User: What chemical problem does this site on a molluscan calponin-homology (CH) domain-containing protein pose?

Advisor: The surface is mostly helical and mixes greasy side chains with charged and polar ones, so a binder must cover the former without burying the latter unpartnered. Every structure and binding verdict here comes from prediction, not measurement.

User: The target sequence is: MTSTTIAMILPVMAEHRAKKSGLAADIDRKLEQRYDEVESGGTTNSIMVWINAVVGKDHEEIPSHFFKELHRSLRDGIMLCKLINKLLDAQGKPPVKFSKKCASPFVAMGNIEAFCNGCTAYGLKKESQFQSTDLWEGRKGAFLNVVNCIHSLGFLANEKGYAVTYTGKEEKFLDTE

The starting design, a 63-residue minibinder, is: QPSSDSQLDRYVKMLEFYEKGMEEMKKKPDDDDDEDVKYAIKMALKKYNKIAKKFLKYLKENQ

Modelled complex:
Amino acid sequence: MTSTTIAMILPVMAEHRAKKSGLAADIDRKLEQRYDEVESGGTTNSIMVWINAVVGKDHEEIPSHFFKELHRSLRDGIMLCKLINKLLDAQGKPPVKFSKKCASPFVAMGNIEAFCNGCTAYGLKKESQFQSTDLWEGRKGAFLNVVNCIHSLGFLANEKGYAVTYTGKEEKFLDTE
Amino acid sequence: QPSSDSQLDRYVKMLEFYEKGMEEMKKKPDDDDDEDVKYAIKMALKKYNKIAKKFLKYLKENQ
């Protein structure tokens, strides 16, 4: 099964990769521009402030809201898992399991997946969530999905009465993501 | 958004992540702890195979 499974999926993976190369680059450039607008508009600062307020006693704080530092701080999934576990605990729900030591990219990916599962358990719609590779890849276009997810999570936490208020502004282009 | 459009894209990106990660770990001969590297590759392969089975099931159901 395993060898046969791999043999059957590899051609599909290669075909998909070939189809995406030109269109994906064009879409990525547009999303990168959109990310820069979101960053300059203050949303990444609001996210940084909120995350630091919720988990800054339990994790090294995010040192700036600019892409490089924000992405680096979140990439291994540890801080995000601590964040969602604070939110889940306030609702009387069990925490997600994650690794506090990131020994490899595989551990980081497991943590990121755990965060997304925690968001689902907290009640965040799948449409507001990101794919785990969006965080890992380190591209602004993909990372926009991560920012939008945390933004939506912050508003959901406010609706549920969480003690630390998310103060991001609801804007038209972030509205239903 | 490409990240929200296709379950196919999701499977492919995850499988590529594990494939590339395992390749990179095998190419680093100066790893300080060979046993930890072997374990990490073993666990990554298990995860890769699980995702591959789910992907094949998805492909068959969407033929």
């Amino acid at each position: 099964m395993t060898s046969t499974t791999i043999a059957m999926i590899l051609p599909v993976m290669a075909e998909h990769r070939a189809k995406k190369s030109g269109l994906a680059a064009d879409i990525d450039r547009k999303l990168e521009q959109r990310y820069d607008e979101v960053e300059s508009g203050g949303t990444t600062n609001s996210i940084m402030v909120w995350i630091n307020a919720v988990v800054g006693k339990d994790h090294e704080e995010i040192p700036s809201h600019f892409f490089k530092e924000l992405h680096r701080s979140l990439r291994d999934g540890i801080m995000l898992c601590k964040l969602i576990n604070k939110l889940l605990d306030a609702q009387g729900k069990p925490p997600v399991k994650f690794s506090k030591k990131c020994a490899s990219p595989f551990v980081a990916m497991g943590n990121i997946e755990a965060f997304c599962n925690g968001c689902t358990a907290y009640g965040l719609k799948k449409e507001s969530q990101f794919q785990s590779t969006d965080l890992w890849e380190g591209r602004k276009g993909a990372f926009l999905n991560v920012v939008n997810c945390i933004h939506s999570l912050g508003f959901l936490a406010n609706e549920k009465g969480y003690a630390v208020t998310y103060t991001g502004k609801e804007e038209k282009f972030l509205d239903t993501e | 958004q490409p990240s929200s459009d296709s379950q196919l894209d999701r499977y492919v990106k995850m499988l590529e992540f594990y494939e590339k990660g395992m390749e990179e770990m095998k190419k680093k001969p100066d790893d300080d702890d060979d046993e930890d590297v072997k374990y990490a590759i073993k666990m990554a392969l298990k995860k890769y195979n699980k995702i591959a089975k789910k992907f094949l099931k998805y492909l068959k159901e969407n033929q």

What does M14R do in the first round?

Advisor: Binder Met14 rests against target Thr133. With arginine, predicted binding is about unchanged, so the starting design stays. Arg14 trades that packing for a salt bridge to target Glu113, perhaps an even exchange.

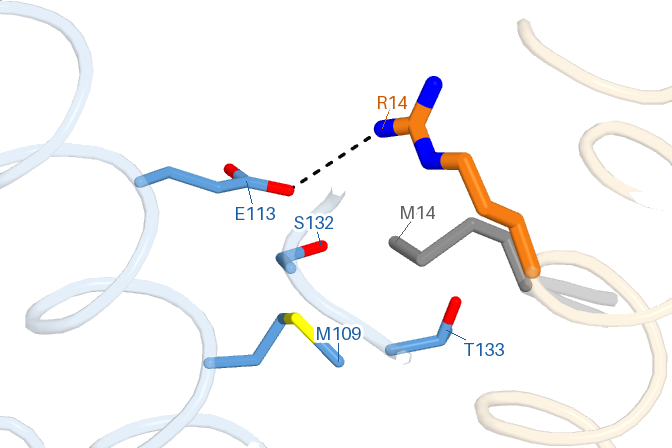
M14R near target Glu113 and Thr133, with the old side chain gray, the new one orange and target residues blue. In every panel, a dashed line is a polar contact in that particular model; some don't hold up in repeat predictions, and the text doesn't count them.

User: How about Y18L with M25A?

Advisor: Binder Tyr18 and Met25 both lean on target Phe106. The pair brings a large predicted loss, with no reliable pose. Shrinking both may uncover that ring, though their effects cannot be separated.

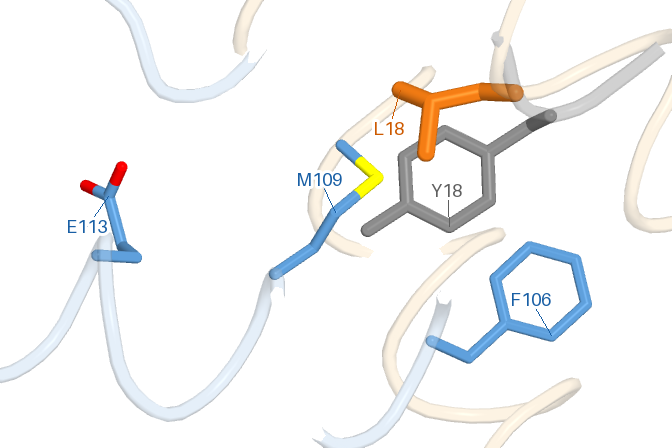
Y18L beside target Phe106, Met109 and Glu113.

User: And Y18P alone?

Advisor: This replaces the same tyrosine against target Phe106. The predicted loss is large, and the binder's placement becomes uncertain. Proline removes the aromatic ring and probably disrupts the first helix too.

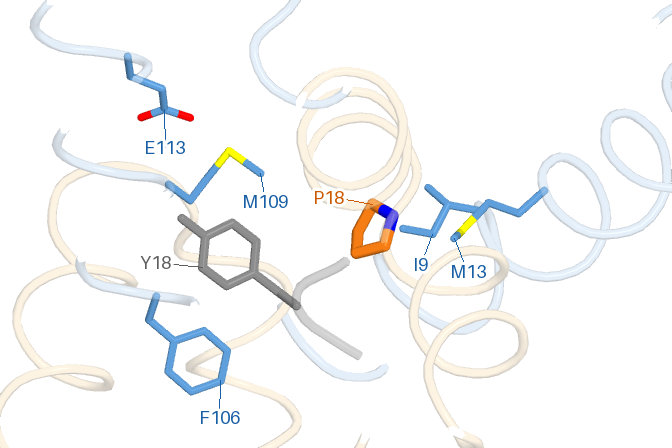
Y18P laid onto the earlier pose, near target Phe106 and Met109.

User: What about F17Y and Y48L?

Advisor: Binder Phe17 sits among target Pro105, Phe106, Met109 and Trp136, while binder Tyr48 touches target Ile6. A large loss is predicted. No trustworthy pose shows whether the added hydroxyl or the missing ring matters more.

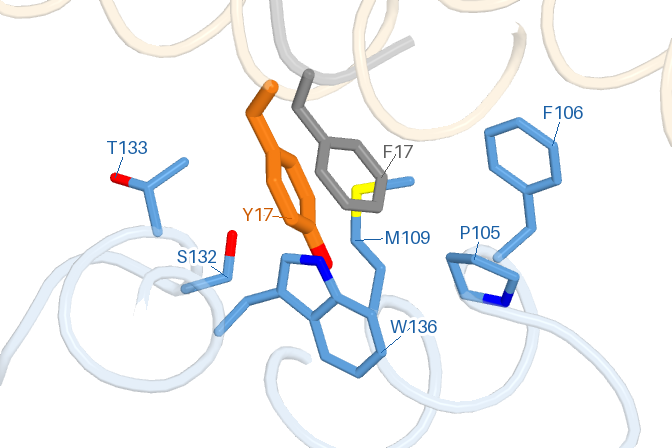
F17Y among target Pro105, Phe106, Met109 and Trp136.

User: What happens with P2Y, K13S and A44I?

Advisor: Binder Pro2 has no lasting contact, Lys13 lies near the like-charged target Arg139, and Ala44 meets target Phe106. Together they give a large predicted loss and no settled pose. Isoleucine may crowd Phe106, outweighing any relief of repulsion, but that is conjecture.

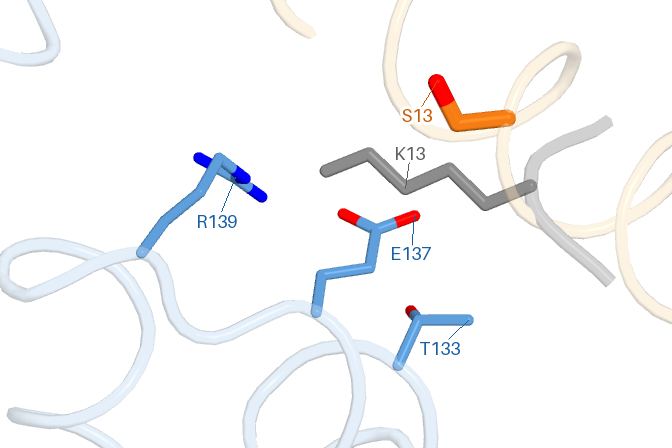
K13S near target Thr133, Glu137 and Arg139.

User: And V12S, A40M and L59F?

Advisor: Binder Val12 lies against target Met13 and His16, Ala40 grazes target Phe106, and Leu59 covers the target's own Val12. The result is a predicted loss, without a dependable pose. Lost greasy contact or added bulk could be responsible.

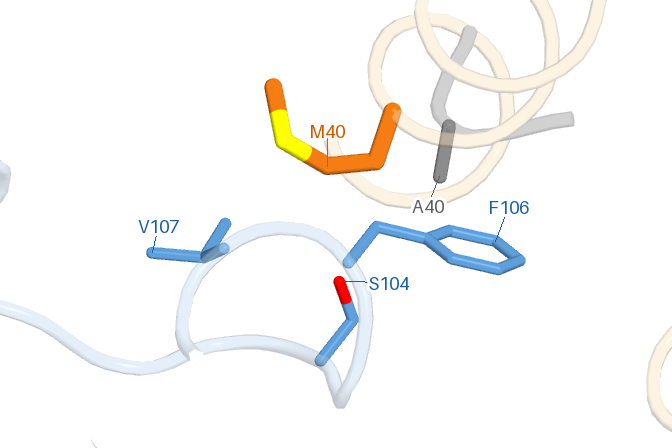
A40M laid onto the earlier pose, near target Ser104, Phe106 and Val107.

User: What do F17S and K47V do?

Advisor: Binder Phe17 occupies the patch around target Met109 and Trp136, and Lys47 forms a salt bridge with target Glu113. Predicted binding holds level, so neither substitution is kept. Ser17 meets target Thr133 and hydrogen-bonds to Glu137, while Val47 merely touches Glu113. Binder Lys13 also pairs with target Asp28, so new polar contacts may offset those surrendered.

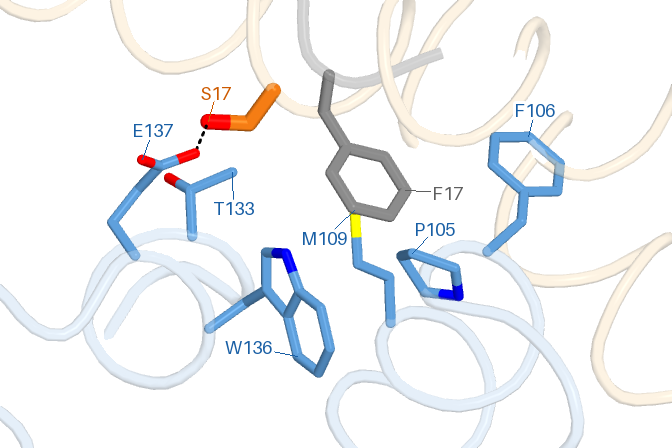
F17S near target Thr133, Trp136 and Glu137.

User: How do L8T and A52S fare?

Advisor: Binder Leu8 contacts target His16, and Ala52 skims target Thr5 and Ile9. The prediction hardly moves, and both are set aside. Thr8 only brushes His16 and Ser52 stays as loose as alanine, suggesting neither original side chain contributes much.

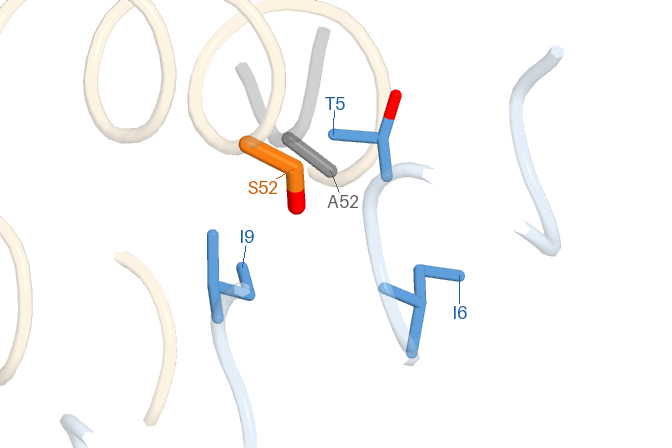
A52S near target Thr5, Ile6 and Ile9.

User: What about E16Q, E19V and L59R?

Advisor: Binder Glu16 pairs with target Arg17, Glu19 brushes target Met13, and Leu59 rests on target Val12. This combination suffers a large predicted loss and cannot be placed reliably. Removing acids near an arginine and putting charge on a greasy contact are both plausible causes.

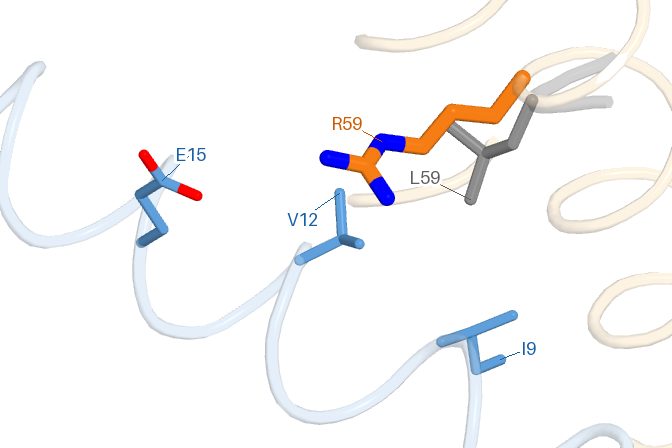
L59R laid onto the earlier pose, near target Ile9, Val12 and Glu15.

User: And A40R by itself?

Advisor: Binder Ala40 lies just within reach of target Phe106. Arginine causes a large predicted loss, leaving the pose unresolved. Considering the methionine variant too, this position probably lacks room for a long side chain.

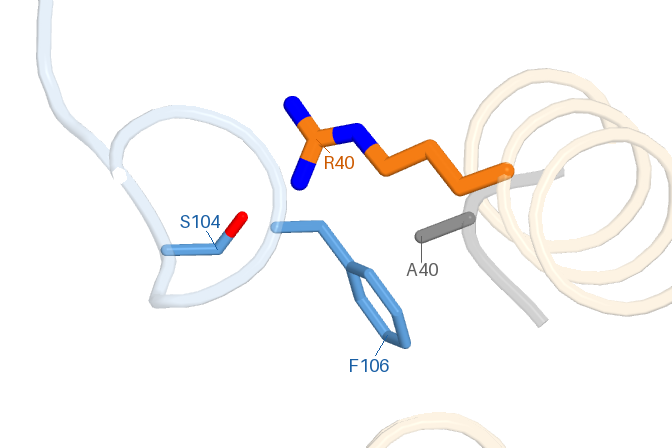
A40R near target Ser104 and Phe106.

User: What does M43L do?

Advisor: Binder Met43, in the second helix, has no consistent target contact. Leucine delivers a predicted gain, making this the best design so far. Leu43 settles against target Ala114, while binder Asp30 and Asp36 reach target Ser104 and Ser99. The branched, less flexible side chain may seat this helix better.

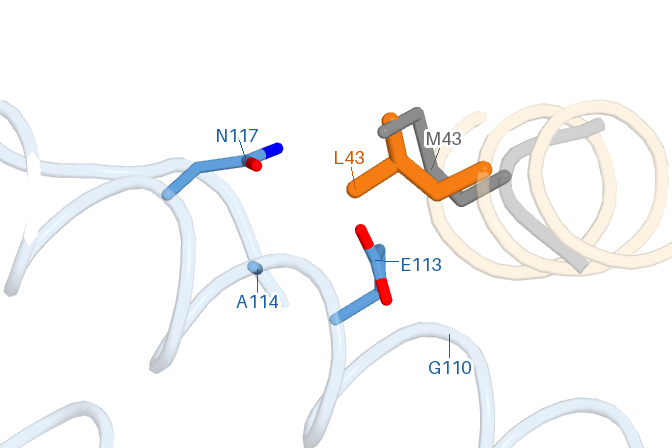
M43L near target Gly110, Glu113 and Ala114, with the old binder laid onto the new pose.

User: What if D9H, F17T and A52Q are added?

Advisor: Binder Asp9 hydrogen-bonds to target His16, Phe17 now touches target Met109, Thr133, Trp136 and Glu137, and Ala52 is only loosely near target Ile9. A gain is predicted, and all three are carried forward. His9 keeps the hydrogen bond and reaches target Ala24, Thr17 hydrogen-bonds to Glu137, and Gln52 lies against Ile9. Like serine earlier, threonine seems suited to that polar edge, though no substitution can be credited alone.

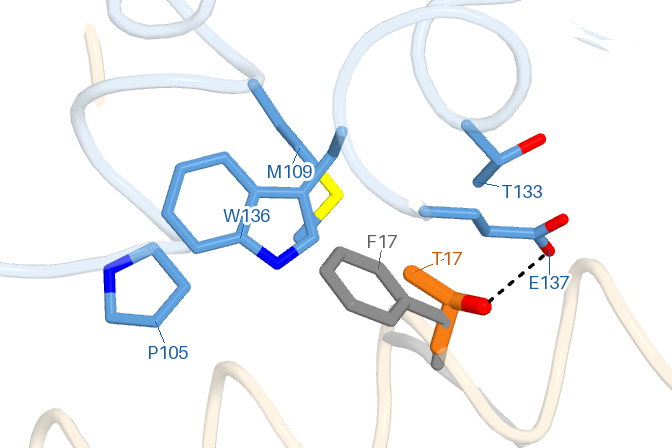
F17T near target Thr133, Trp136 and Glu137.

User: How about Y18L, M22K and V37E?

Advisor: Binder Tyr18 spans target Phe106, Met109 and Thr133, Met22 touches Phe106, and Val37 grazes target Ser99, Lys101 and Val107. Against the best design so far, the predicted loss is large. Leu18 no longer reaches Phe106, while Lys22 meets that ring and Glu37 meets Val107. Less aromatic cover and more charge on a greasy patch probably both hurt.

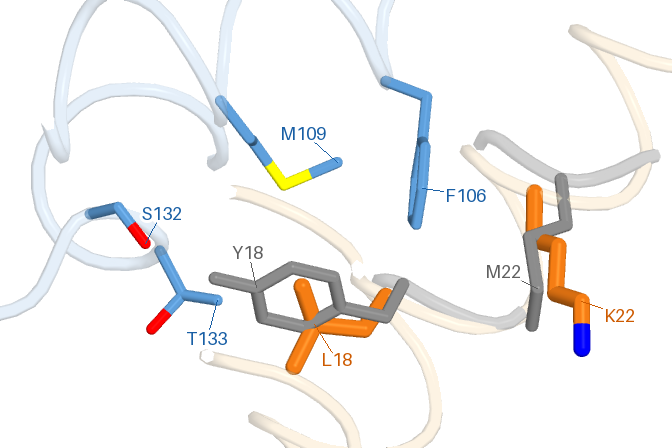
Y18L and M22K near target Phe106, Met109 and Thr133.

User: And H9E, G21A and V37E?

Advisor: Binder His9 contacts target His16 and Ala24, Gly21 skims target Pro105, Phe106 and Met109, and Val37 lightly touches the region around target Val107. These produce a large predicted loss. Glu9 preserves histidine's contacts, Ala21 presses on Pro105 and Phe106, and Glu37 meets target Ser104. Binder Asp34 loses its salt bridge to target Lys101, and binder Thr17 its hydrogen bond. Glu37, shared with the previous round, is a suspect but is never tested alone.

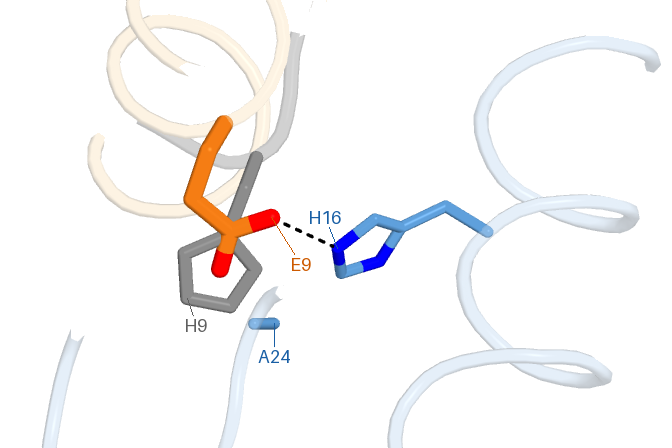
H9E beside target His16 and Ala24.

User: What about P2N and K53R?

Advisor: Neither binder Pro2 nor Lys53 holds a steady contact in the best design so far. Predicted binding stays much the same, and neither substitution is adopted. The replacements also stay clear of the target, which likely explains it.

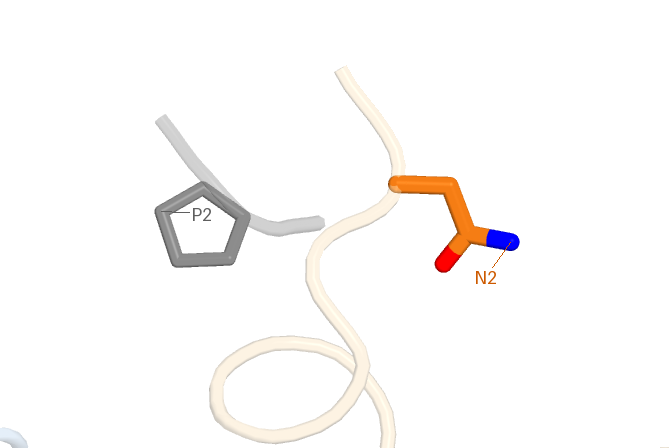
P2N with the old binder laid onto the new pose and no target residue close enough to draw.

User: What does M14R do in this background?

Advisor: Binder Met14 now lies against target Gln131 and Thr133. No real change is predicted, so methionine stays. Arg14 touches Gln131 without the earlier salt bridge, and the position appears to accept either long side chain.

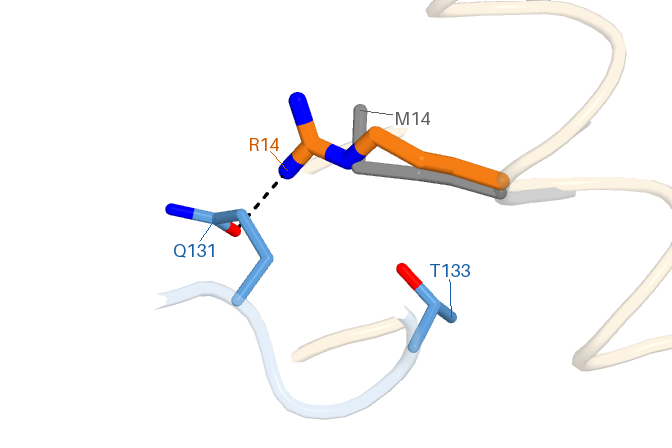
M14R beside target Gln131 and Thr133.

User: And D34P with N49E?

Advisor: Binder Asp34, in the loop between the helices, forms a salt bridge with target Lys101, while Asn49 has no stable partner. The pair yields a predicted gain and is kept. Pro34 only grazes Lys101, and Glu49 just reaches target Thr2, so these contacts do not explain it. Proline may stiffen the loop: elsewhere, binder His9, Tyr18 and Asp36 gain hydrogen bonds to target Asp28, Ser132 and Ser99, although Thr17 loses its bond to Glu137.

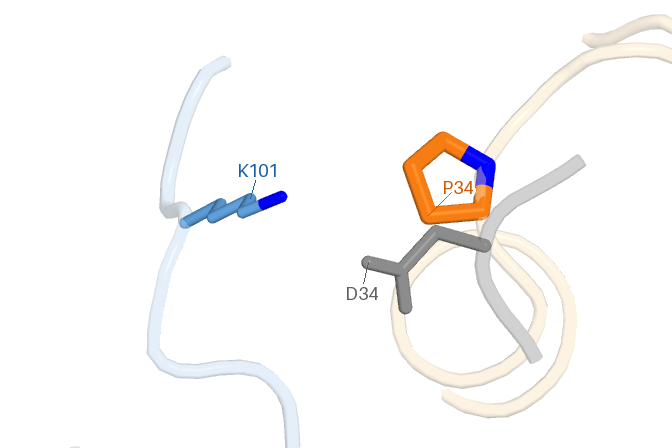
D34P beside target Lys101.

User: Which design is best overall?

Advisor: The one carrying M43L, D9H, F17T, A52Q, D34P and N49E, with a confidently modelled interface and a large predicted gain over the start.

Its sequence is: QPSSDSQLHRYVKMLETYEKGMEEMKKKPDDDDPEDVKYAIKLALKKYEKIQKKFLKYLKENQ

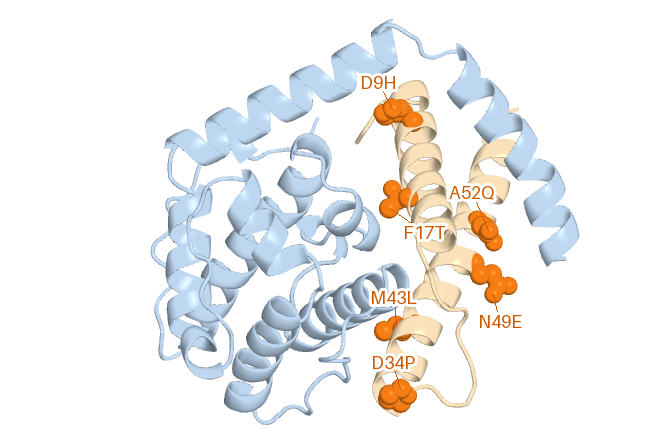
The final complex, with the target pale blue, the binder pale orange and side chains that differ from the start as orange spheres.

User: So what does this target want from a binder?

Advisor: The predictions favor aromatic and greasy cover around target Phe106, supplied by binder Tyr18, Met22, Met25, Ile41, Leu45 and Tyr48, with small alanines at 40 and 44. Leucine at binder position 43, against target Gly110, Glu113 and Ala114, is the only gain traced to a single substitution. Binder Val12, Leu15, Phe55, Leu56 and Leu59 cover another greasy stretch, including target Ile9, Val12 and Met13.

Around these patches, the models favor polar partners: binder Glu16 and Glu19 for target Arg17, Lys47 for target Glu113, Arg10 for target Asp134, and His9 for target His16 and Asp28. A small hydroxyl-bearing residue fits binder position 17, and proline suits loop position 34.

The predictions argue against proline at binder position 18 and long side chains at 40. Less certainly, since these came in combinations, they also disfavor leucine at 18 and charge at 22, 37 or 59.